# Designing a minibinder against a ThsB TIR-like protein

A tryptophan beside a proline gives this site a distinctive nonpolar patch, with polar and charged residues nearby. The target is the Thoeris protein ThsB TIR-like domain-containing protein from Sphingomonas, possibly a single domain of it.

Target sequence: MARRVFFSFHFTRDAWRVSQVRNAWMLPGNRDSNTIVDHASWEEIMRNGPQAIQNWIDTQMNGSSVVAVLIGRDTHMRPWVEYEIRKAHREGRGILGVHLAGMKDSNGTVDPAGADPIAKLALTDRFGTRVTYPTYSWLQGDGRKNFSSWVEAAAQRAGR

Starting binder, 87 residues: MSEEEKHREKLEKLRDIKRQIWDKLPEEDRLEVHMVLEAYELDVIFGRNPKKSLKKVLKLIRDVLKKDIKGYPIYKKLMKILDEVKK

The two are predicted to dock like this:
């Protein structure tokens, strides 16, 4: 079966950068991910309210063995990022973070690094022991070359 | 400066206010600030007349600053920035 990654990201701030990451993931073939909807489709989902947004996230995460949190400047202030991370953690999916700092958007604008929303949650296992997940830099870590190995490491850690 | 450029500047100031207050807000105010600001962002992106959505976000952020931020040293500075955005 194709490895499916759920990308967690801030739509209005980071969709362009995220499309570059998703395209790099999908390029070799036999890989899957959630889609990146256009602005009009996102506006319709958003207009249906917070519960509809959560339901849509649940549908988009179905079948994903790995959740990759793509961290832009304001990702930690997207309300659903905590929901997505806690759901992935509870369900035993692979989890990793990828900083988008230094990547240009469609206008050529570079954002500074944002806070790490995974670390902020102070996640624990069922015994109460702190669990941490790796966070990488797309630019400094050569994500175009290495993202696939980061995904597979996260999947292996989660028994996926 | 074009109207589009003016709104991009206003948007960035509002984003900066959001960044400075976020950790101080209760969850329900975080959600509302995010949703109302995103509606303004989408109006700017689509090139729609953002007058109504800007008015909504300015009112909301002013109310949130008074409710949740008034006890912090940054309150008066942020209220001033908000007044500047309104102009």
């Amino acid at each position: 079966m194709a490895r499916r990654v759920f990308f967690s990201f801030h739509f209005t701030r980071d969709a362009w950068r995220v499309s570059q990451v998703r395209n790099a993931w999908m390029l070799p073939g036999n890989r899957d991910s959630n889609t990146i909807v256009d602005h009009a489709s996102w506006e319709e989902i958003m207009r249906n309210g917070p519960q509809a947004i959560q339901n849509w996230i649940d549908t988009q995460m179905n079948g994903s063995s790995v959740v990759a949190v793509l961290i832009g400047r304001d990702t930690h202030m997207r309300p659903w990022v905590e929901y997505e991370i806690r759901k992935a953690h509870r369900e035993g999916r692979g989890i990793l973070g990828v900083h988008l700092a230094g990547m240009k958007d469609s206008n050529g604008t570079v954002d500074p690094a944002g806070a790490d929303p995974i670390a902020k949650l102070a996640l624990t296992d069922r015994f109460g022991t702190r669990v941490t997940y790796p966070t990488y830099s797309w630019l400094q870590g050569d994500g175009r070359k290495n993202f696939s190995s980061w995904v597979e490491a996260a999947a292996q850690r989660a028994g996926r | 400066m074009s109207e589009e450029e003016k709104h991009r500047e206003k948007l960035e100031k509002l984003r900066d206010i959001k960044r400075q207050i976020w950790d101080k807000l209760p969850e329900e105010d975080r959600l509302e600030v995010h949703m109302v600001l995103e509606a303004y962002e989408l109006d700017v992106i689509f090139g729609r007349n953002p007058k109504k959505s800007l008015k909504k976000v300015l009112k909301l952020i002013r109310d949130v600053l008074k409710k949740d931020i008034k006890g912090y040293p940054i309150y008066k500075k942020l209220m001033k920035i908000l007044d500047e955005v309104k102009k």

The binder's first helix lies against target R73, D74 and M77. Its second runs from that patch, target P79 and W80, past target T12 to H39. All structures and effects described here are a model's predictions, plausible but unverified by experiment. Each candidate is made from and compared with the reference, the best design so far.

## 1. K18W/M35R/R48H

What follows from replacements in the binder's first helix, second helix and a loop?

Result: The candidate scores below the reference. Binder W18 still touches target M77, but R35 keeps only target M46, losing methionine's contacts with I53 and W80. Binder H48 trades a salt bridge with target E43 for a hydrogen bond to target H39. Elsewhere, binder W22 gains target H76, and binder D23 loses its salt bridge to target K120. A charge at 35 may suit its nonpolar surroundings poorly, though no replacement is isolated.

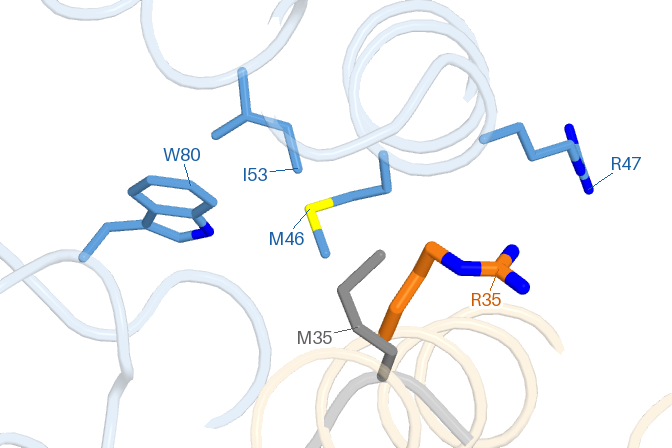
Binder M35R, old side chain gray and new orange, with target M46, R47, I53 and W80 in blue. Here and below, any dashes link polar atoms that lie close in one sampled model; only those that persist from model to model count as bonds in the text.

## 2. L42A

What does a smaller side chain at this second-helix position do?

Result: Predicted affinity is much lower. Binder L42 rests against target E43, and with alanine the model cannot place the binder reliably. Leucine's bulk probably supplies packing that a methyl group cannot.

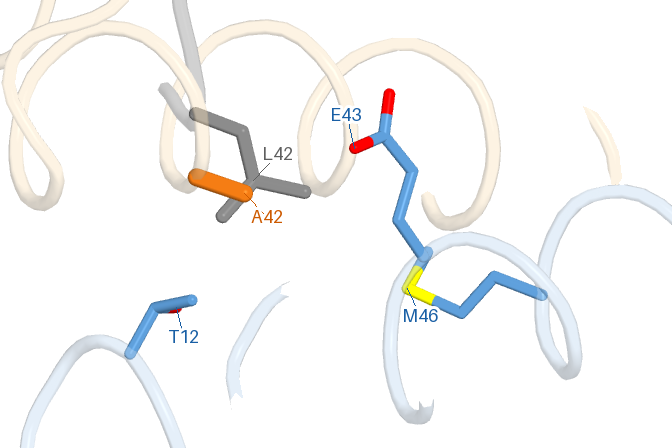
Binder L42A with target T12, E43 and M46.

## 3. E41H

How does histidine compare with glutamate one position earlier?

Result: It is predicted to be strongly deleterious. Binder E41 hydrogen-bonds to target T12, whereas the candidate has no dependable placement. Histidine can form hydrogen bonds, but may lack the reach or charge suited to this spot.

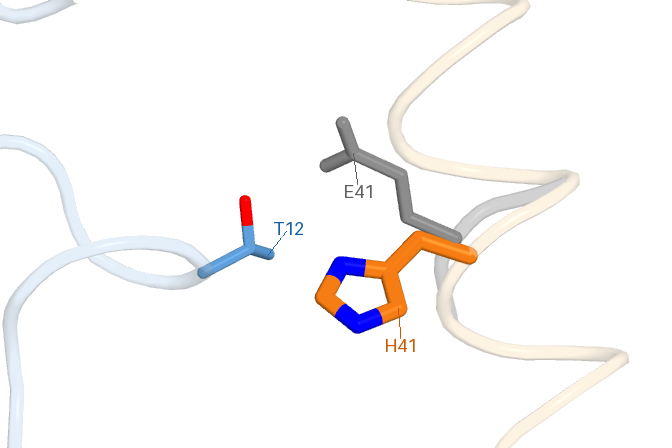
Binder E41H, overlaid on the reference pose, with target T12.

## 4. R19D/H34Y/L42E

What happens when the two contacting helices gain acids and a tyrosine?

Result: The predicted effect is strongly negative, and the binding mode becomes uncertain. In the reference, binder R19 forms a salt bridge with target D74, H34 lies against target P79 and W80, and L42 meets target E43. Both new acids could face repulsion from target acids, but the three effects cannot be separated.

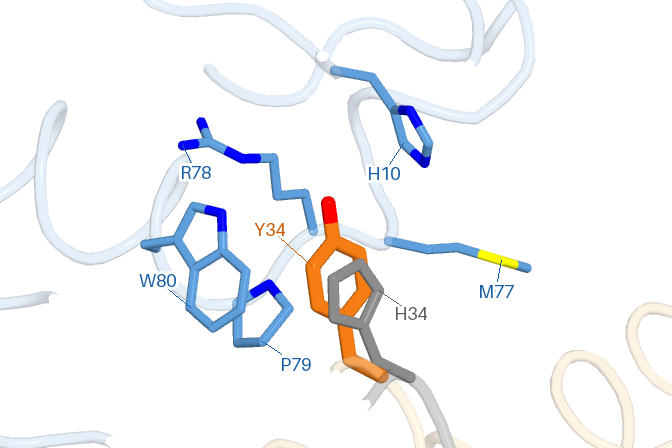
Binder H34Y with target H10, M77, R78, P79 and W80.

## 5. W22M

How does methionine fare in place of the first helix's tryptophan?

Result: It is expected to reduce affinity sharply. Binder W22 sits against target M77, and the candidate finds no convincing position. A flexible nonpolar chain seems a poor substitute for the broad, rigid ring.

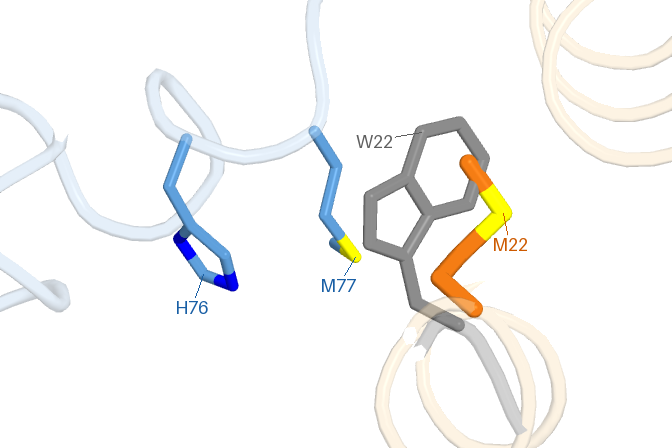
Binder W22M, overlaid on the reference pose, with target H76 and M77.

## 6. H34I/I45A/K51E

What comes of two second-helix replacements and a charge reversal in the third helix?

Result: This candidate scores far below the reference, with its placement unresolved. It removes the binder ring facing target P79 and W80 and shortens binder I45, which touches target H39. Binder K51 has no stable contact. Lost packing is a plausible cause.

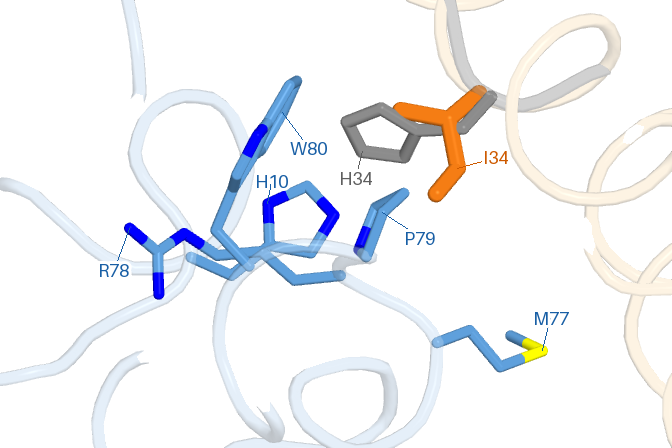
Binder H34I, overlaid on the reference pose, with target residues including P79 and W80.

## 7. W22V

What does a compact, branched residue do at binder position 22?

Result: Valine is predicted to be highly deleterious, and no reliable complex emerges. Like methionine, it is nonpolar, which suggests that the contact with target M77 depends on tryptophan's size or shape.

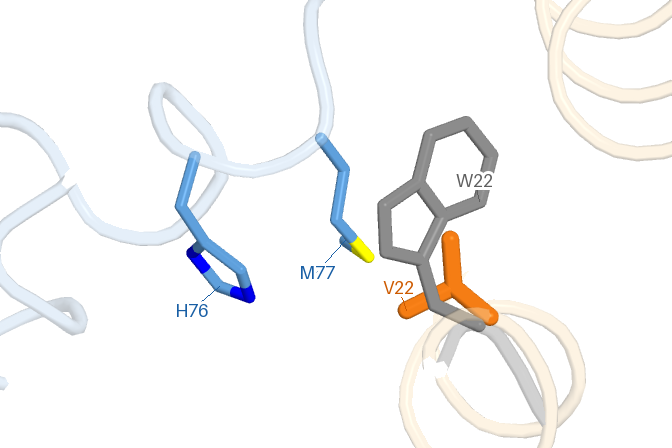
Binder W22V, overlaid on the reference pose, with target H76 and M77.

## 8. E12M/E38F/E41R

What is the effect of replacing three glutamates across the first two helices?

Result: Predicted affinity is far lower. In the reference, binder E12 pairs with target R73, E38 hydrogen-bonds to target T12 and W42, and E41 also bonds to target T12. The candidate's contacts are uncertain, but losing this polar network probably contributes.

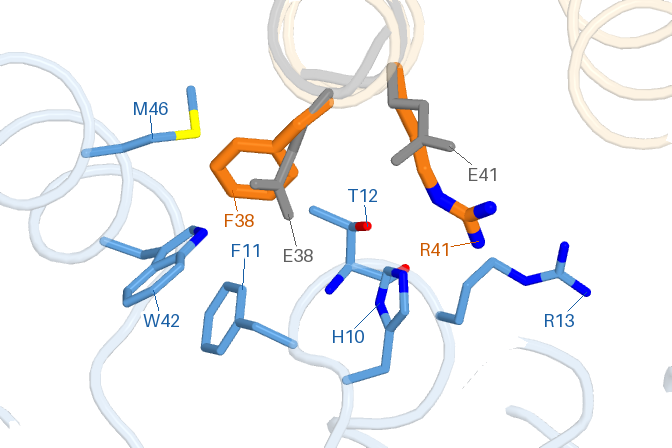
Binder E38F/E41R, overlaid on the reference pose, with target residues including T12, R13 and W42.

## 9. K18H/D83E/V85I

What comes of a first-helix histidine and two conservative replacements in the fourth helix?

Result: The combination is predicted to be strongly beneficial, and all three replacements enter the new reference. Binder H18 touches target M77 as lysine did, while positions 83 and 85 make no lasting target contact before or after. Binder R15 is no longer close to target R13, possibly easing repulsion. Binder W22 gains target H76 and binder D23 loses its bridge to target K120, but both shifts also occur in candidate 1. The contacts do not clearly explain the gain or single out a replacement.

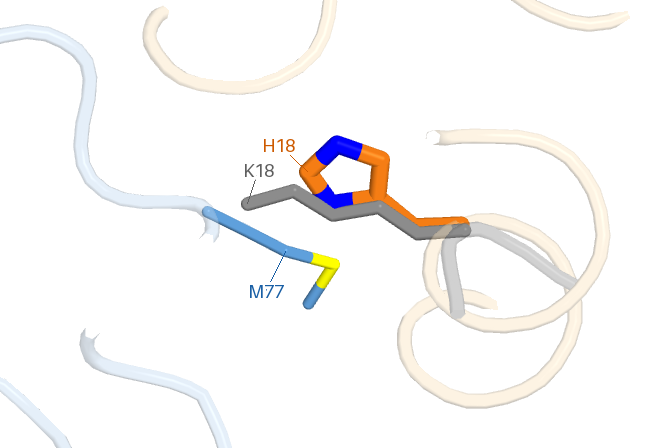
Binder K18H with target M77.

## 10. D23N/E38M/L42M

How do an amide in the first helix and two methionines in the second fare?

Result: They are expected to reduce affinity greatly, and the binder's position is unclear. Binder D23 only grazes target K120. Methionine cannot reproduce binder E38's hydrogen bonds, and may fit less well than binder L42 among target T12, H39, E43 and M46.

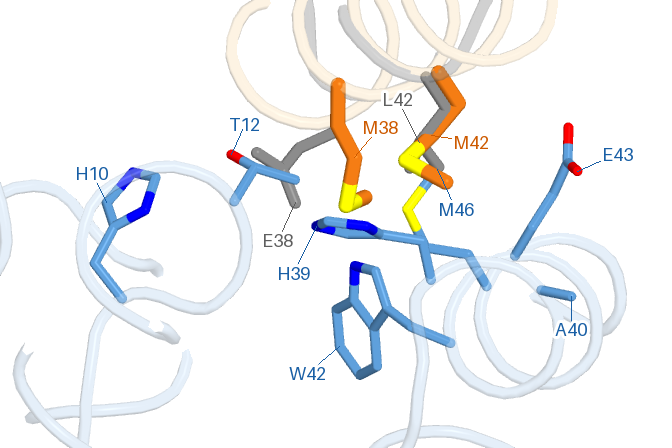
Binder E38M/L42M, overlaid on the reference pose, with target residues including T12, H39, W42 and E43.

## 11. E38F

What does phenylalanine at binder position 38 do alone?

Result: The predicted effect is large and negative, with no trustworthy placement. Binder E38 lies against target T12 and M46 and hydrogen-bonds to target T12 and W42. Phenylalanine cannot make those bonds and may also crowd the site.

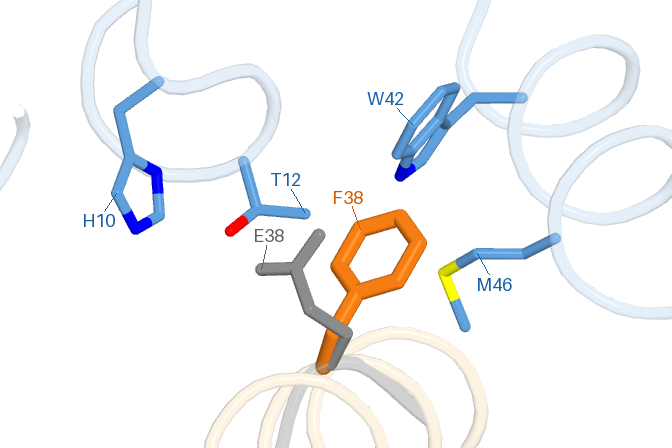
Binder E38F, overlaid on the reference pose, with target H10, T12, W42 and M46.

## 12. W22R/E38Q/F46K

What if two binder aromatics turn basic and glutamate becomes its amide?

Result: The candidate scores far below the reference and has no settled binding mode. It gives up the binder rings that meet target H76 and M77 (W22) and target H39 and A40 (F46). Their loss could explain the drop, so glutamine's own effect remains unknown.

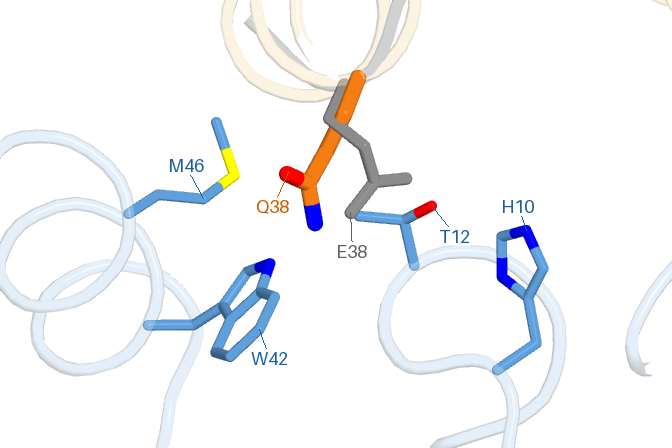
Binder E38Q, overlaid on the reference pose, with target H10, T12, W42 and M46.

## 13. H18W/E38Q/L42K

How does the same glutamine fare alongside tryptophan and lysine?

Result: Much lower affinity is predicted, and the new contacts cannot be read reliably. Tryptophan enlarges the binder residue facing target M77, glutamine removes the charge beside target T12 and W42, and lysine puts a charge where leucine packed. Any of these may contribute.

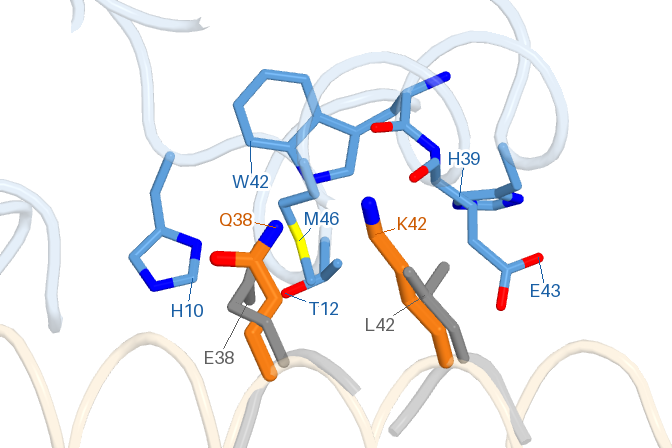
Binder E38Q/L42K, overlaid on the reference pose, with target residues including T12, W42 and E43.

## 14. I69F

What does an aromatic ring do in a binder loop?

Result: It is expected to enhance affinity, and the candidate becomes the reference. Neither residue at 69 touches the target consistently. Binder D23 regains its salt bridge with target K120, while binder L42 loses contact with target M46. The benefit is presumably indirect, perhaps arising from the binder's own packing.

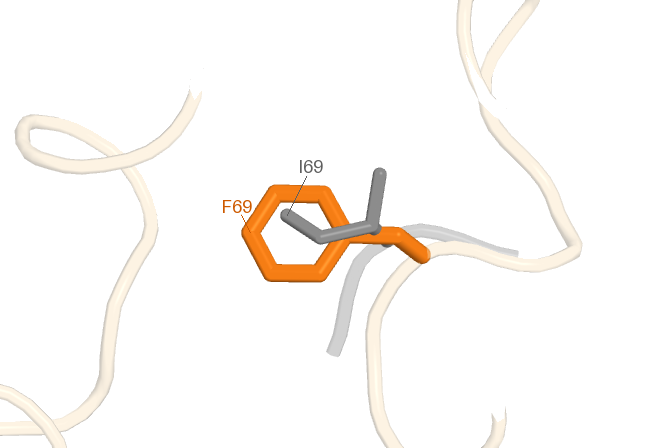
Binder I69F, with no target residue near enough to draw.

## 15. W22A/E41L/L42F

What follows from three nonpolar replacements in the contacting helices?

Result: They are predicted to be severely deleterious, leaving the placement uncertain. Alanine removes the binder ring that now meets target H76, M77 and K120. Leucine cannot hydrogen-bond to target T12, and phenylalanine may crowd target T12, H39 and E43. The drop agrees with the single replacements at all three positions.

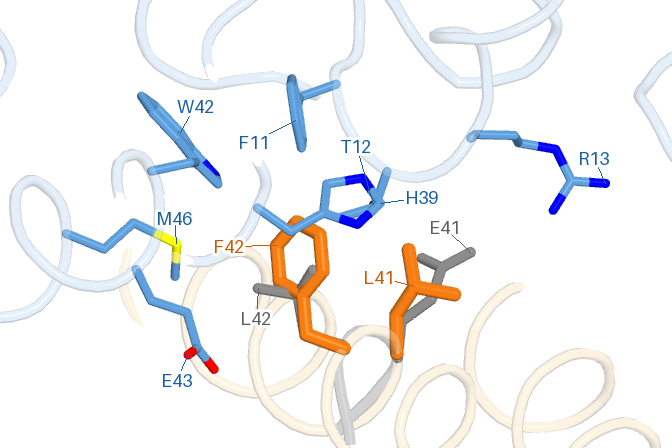
Binder E41L/L42F, overlaid on the reference pose, with target residues including T12, H39 and E43.

## What the target wants

The best design is candidate 14, which carries K18H/I69F/D83E/V85I. It scores far above the start, and its interface is predicted with confidence.

Final sequence: MSEEEKHREKLEKLRDIHRQIWDKLPEEDRLEVHMVLEAYELDVIFGRNPKKSLKKVLKLIRDVLKKDFKGYPIYKKLMKILEEIKK

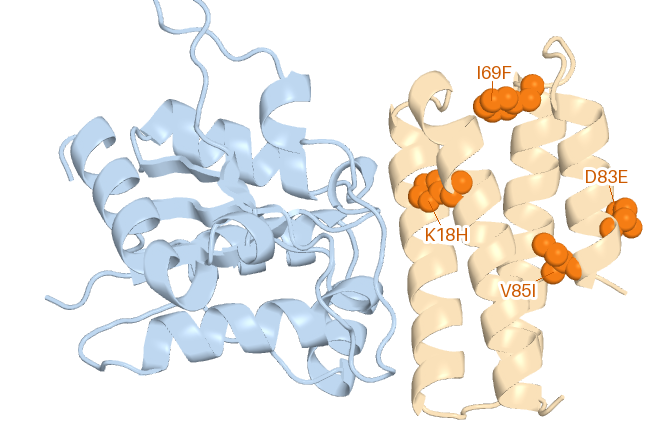
The final complex, target pale blue and binder pale orange, with side chains that differ from the start as orange spheres.

The predictions favor a broad aromatic ring at binder 22 against target H76 and M77, glutamates at binder 38 and 41 hydrogen-bonding to target W42 and T12, and leucine at binder 42 against target T12, H39 and E43. Single replacements support each choice.

Evidence is weaker for binder R19 pairing with target D74, binder H34 and M35 covering target W80, binder I45 and F46 meeting target H39, and binder R48 pairing with target E43, since these change only in combinations.

The predictions disfavor shrinking binder 22 or 42 and putting rings at 38 or 41. More tentatively, they disfavor new acids facing target acids and charges on nonpolar patches. They favor keeping the central contacts while adding K18H/D83E/V85I as a group, along with I69F.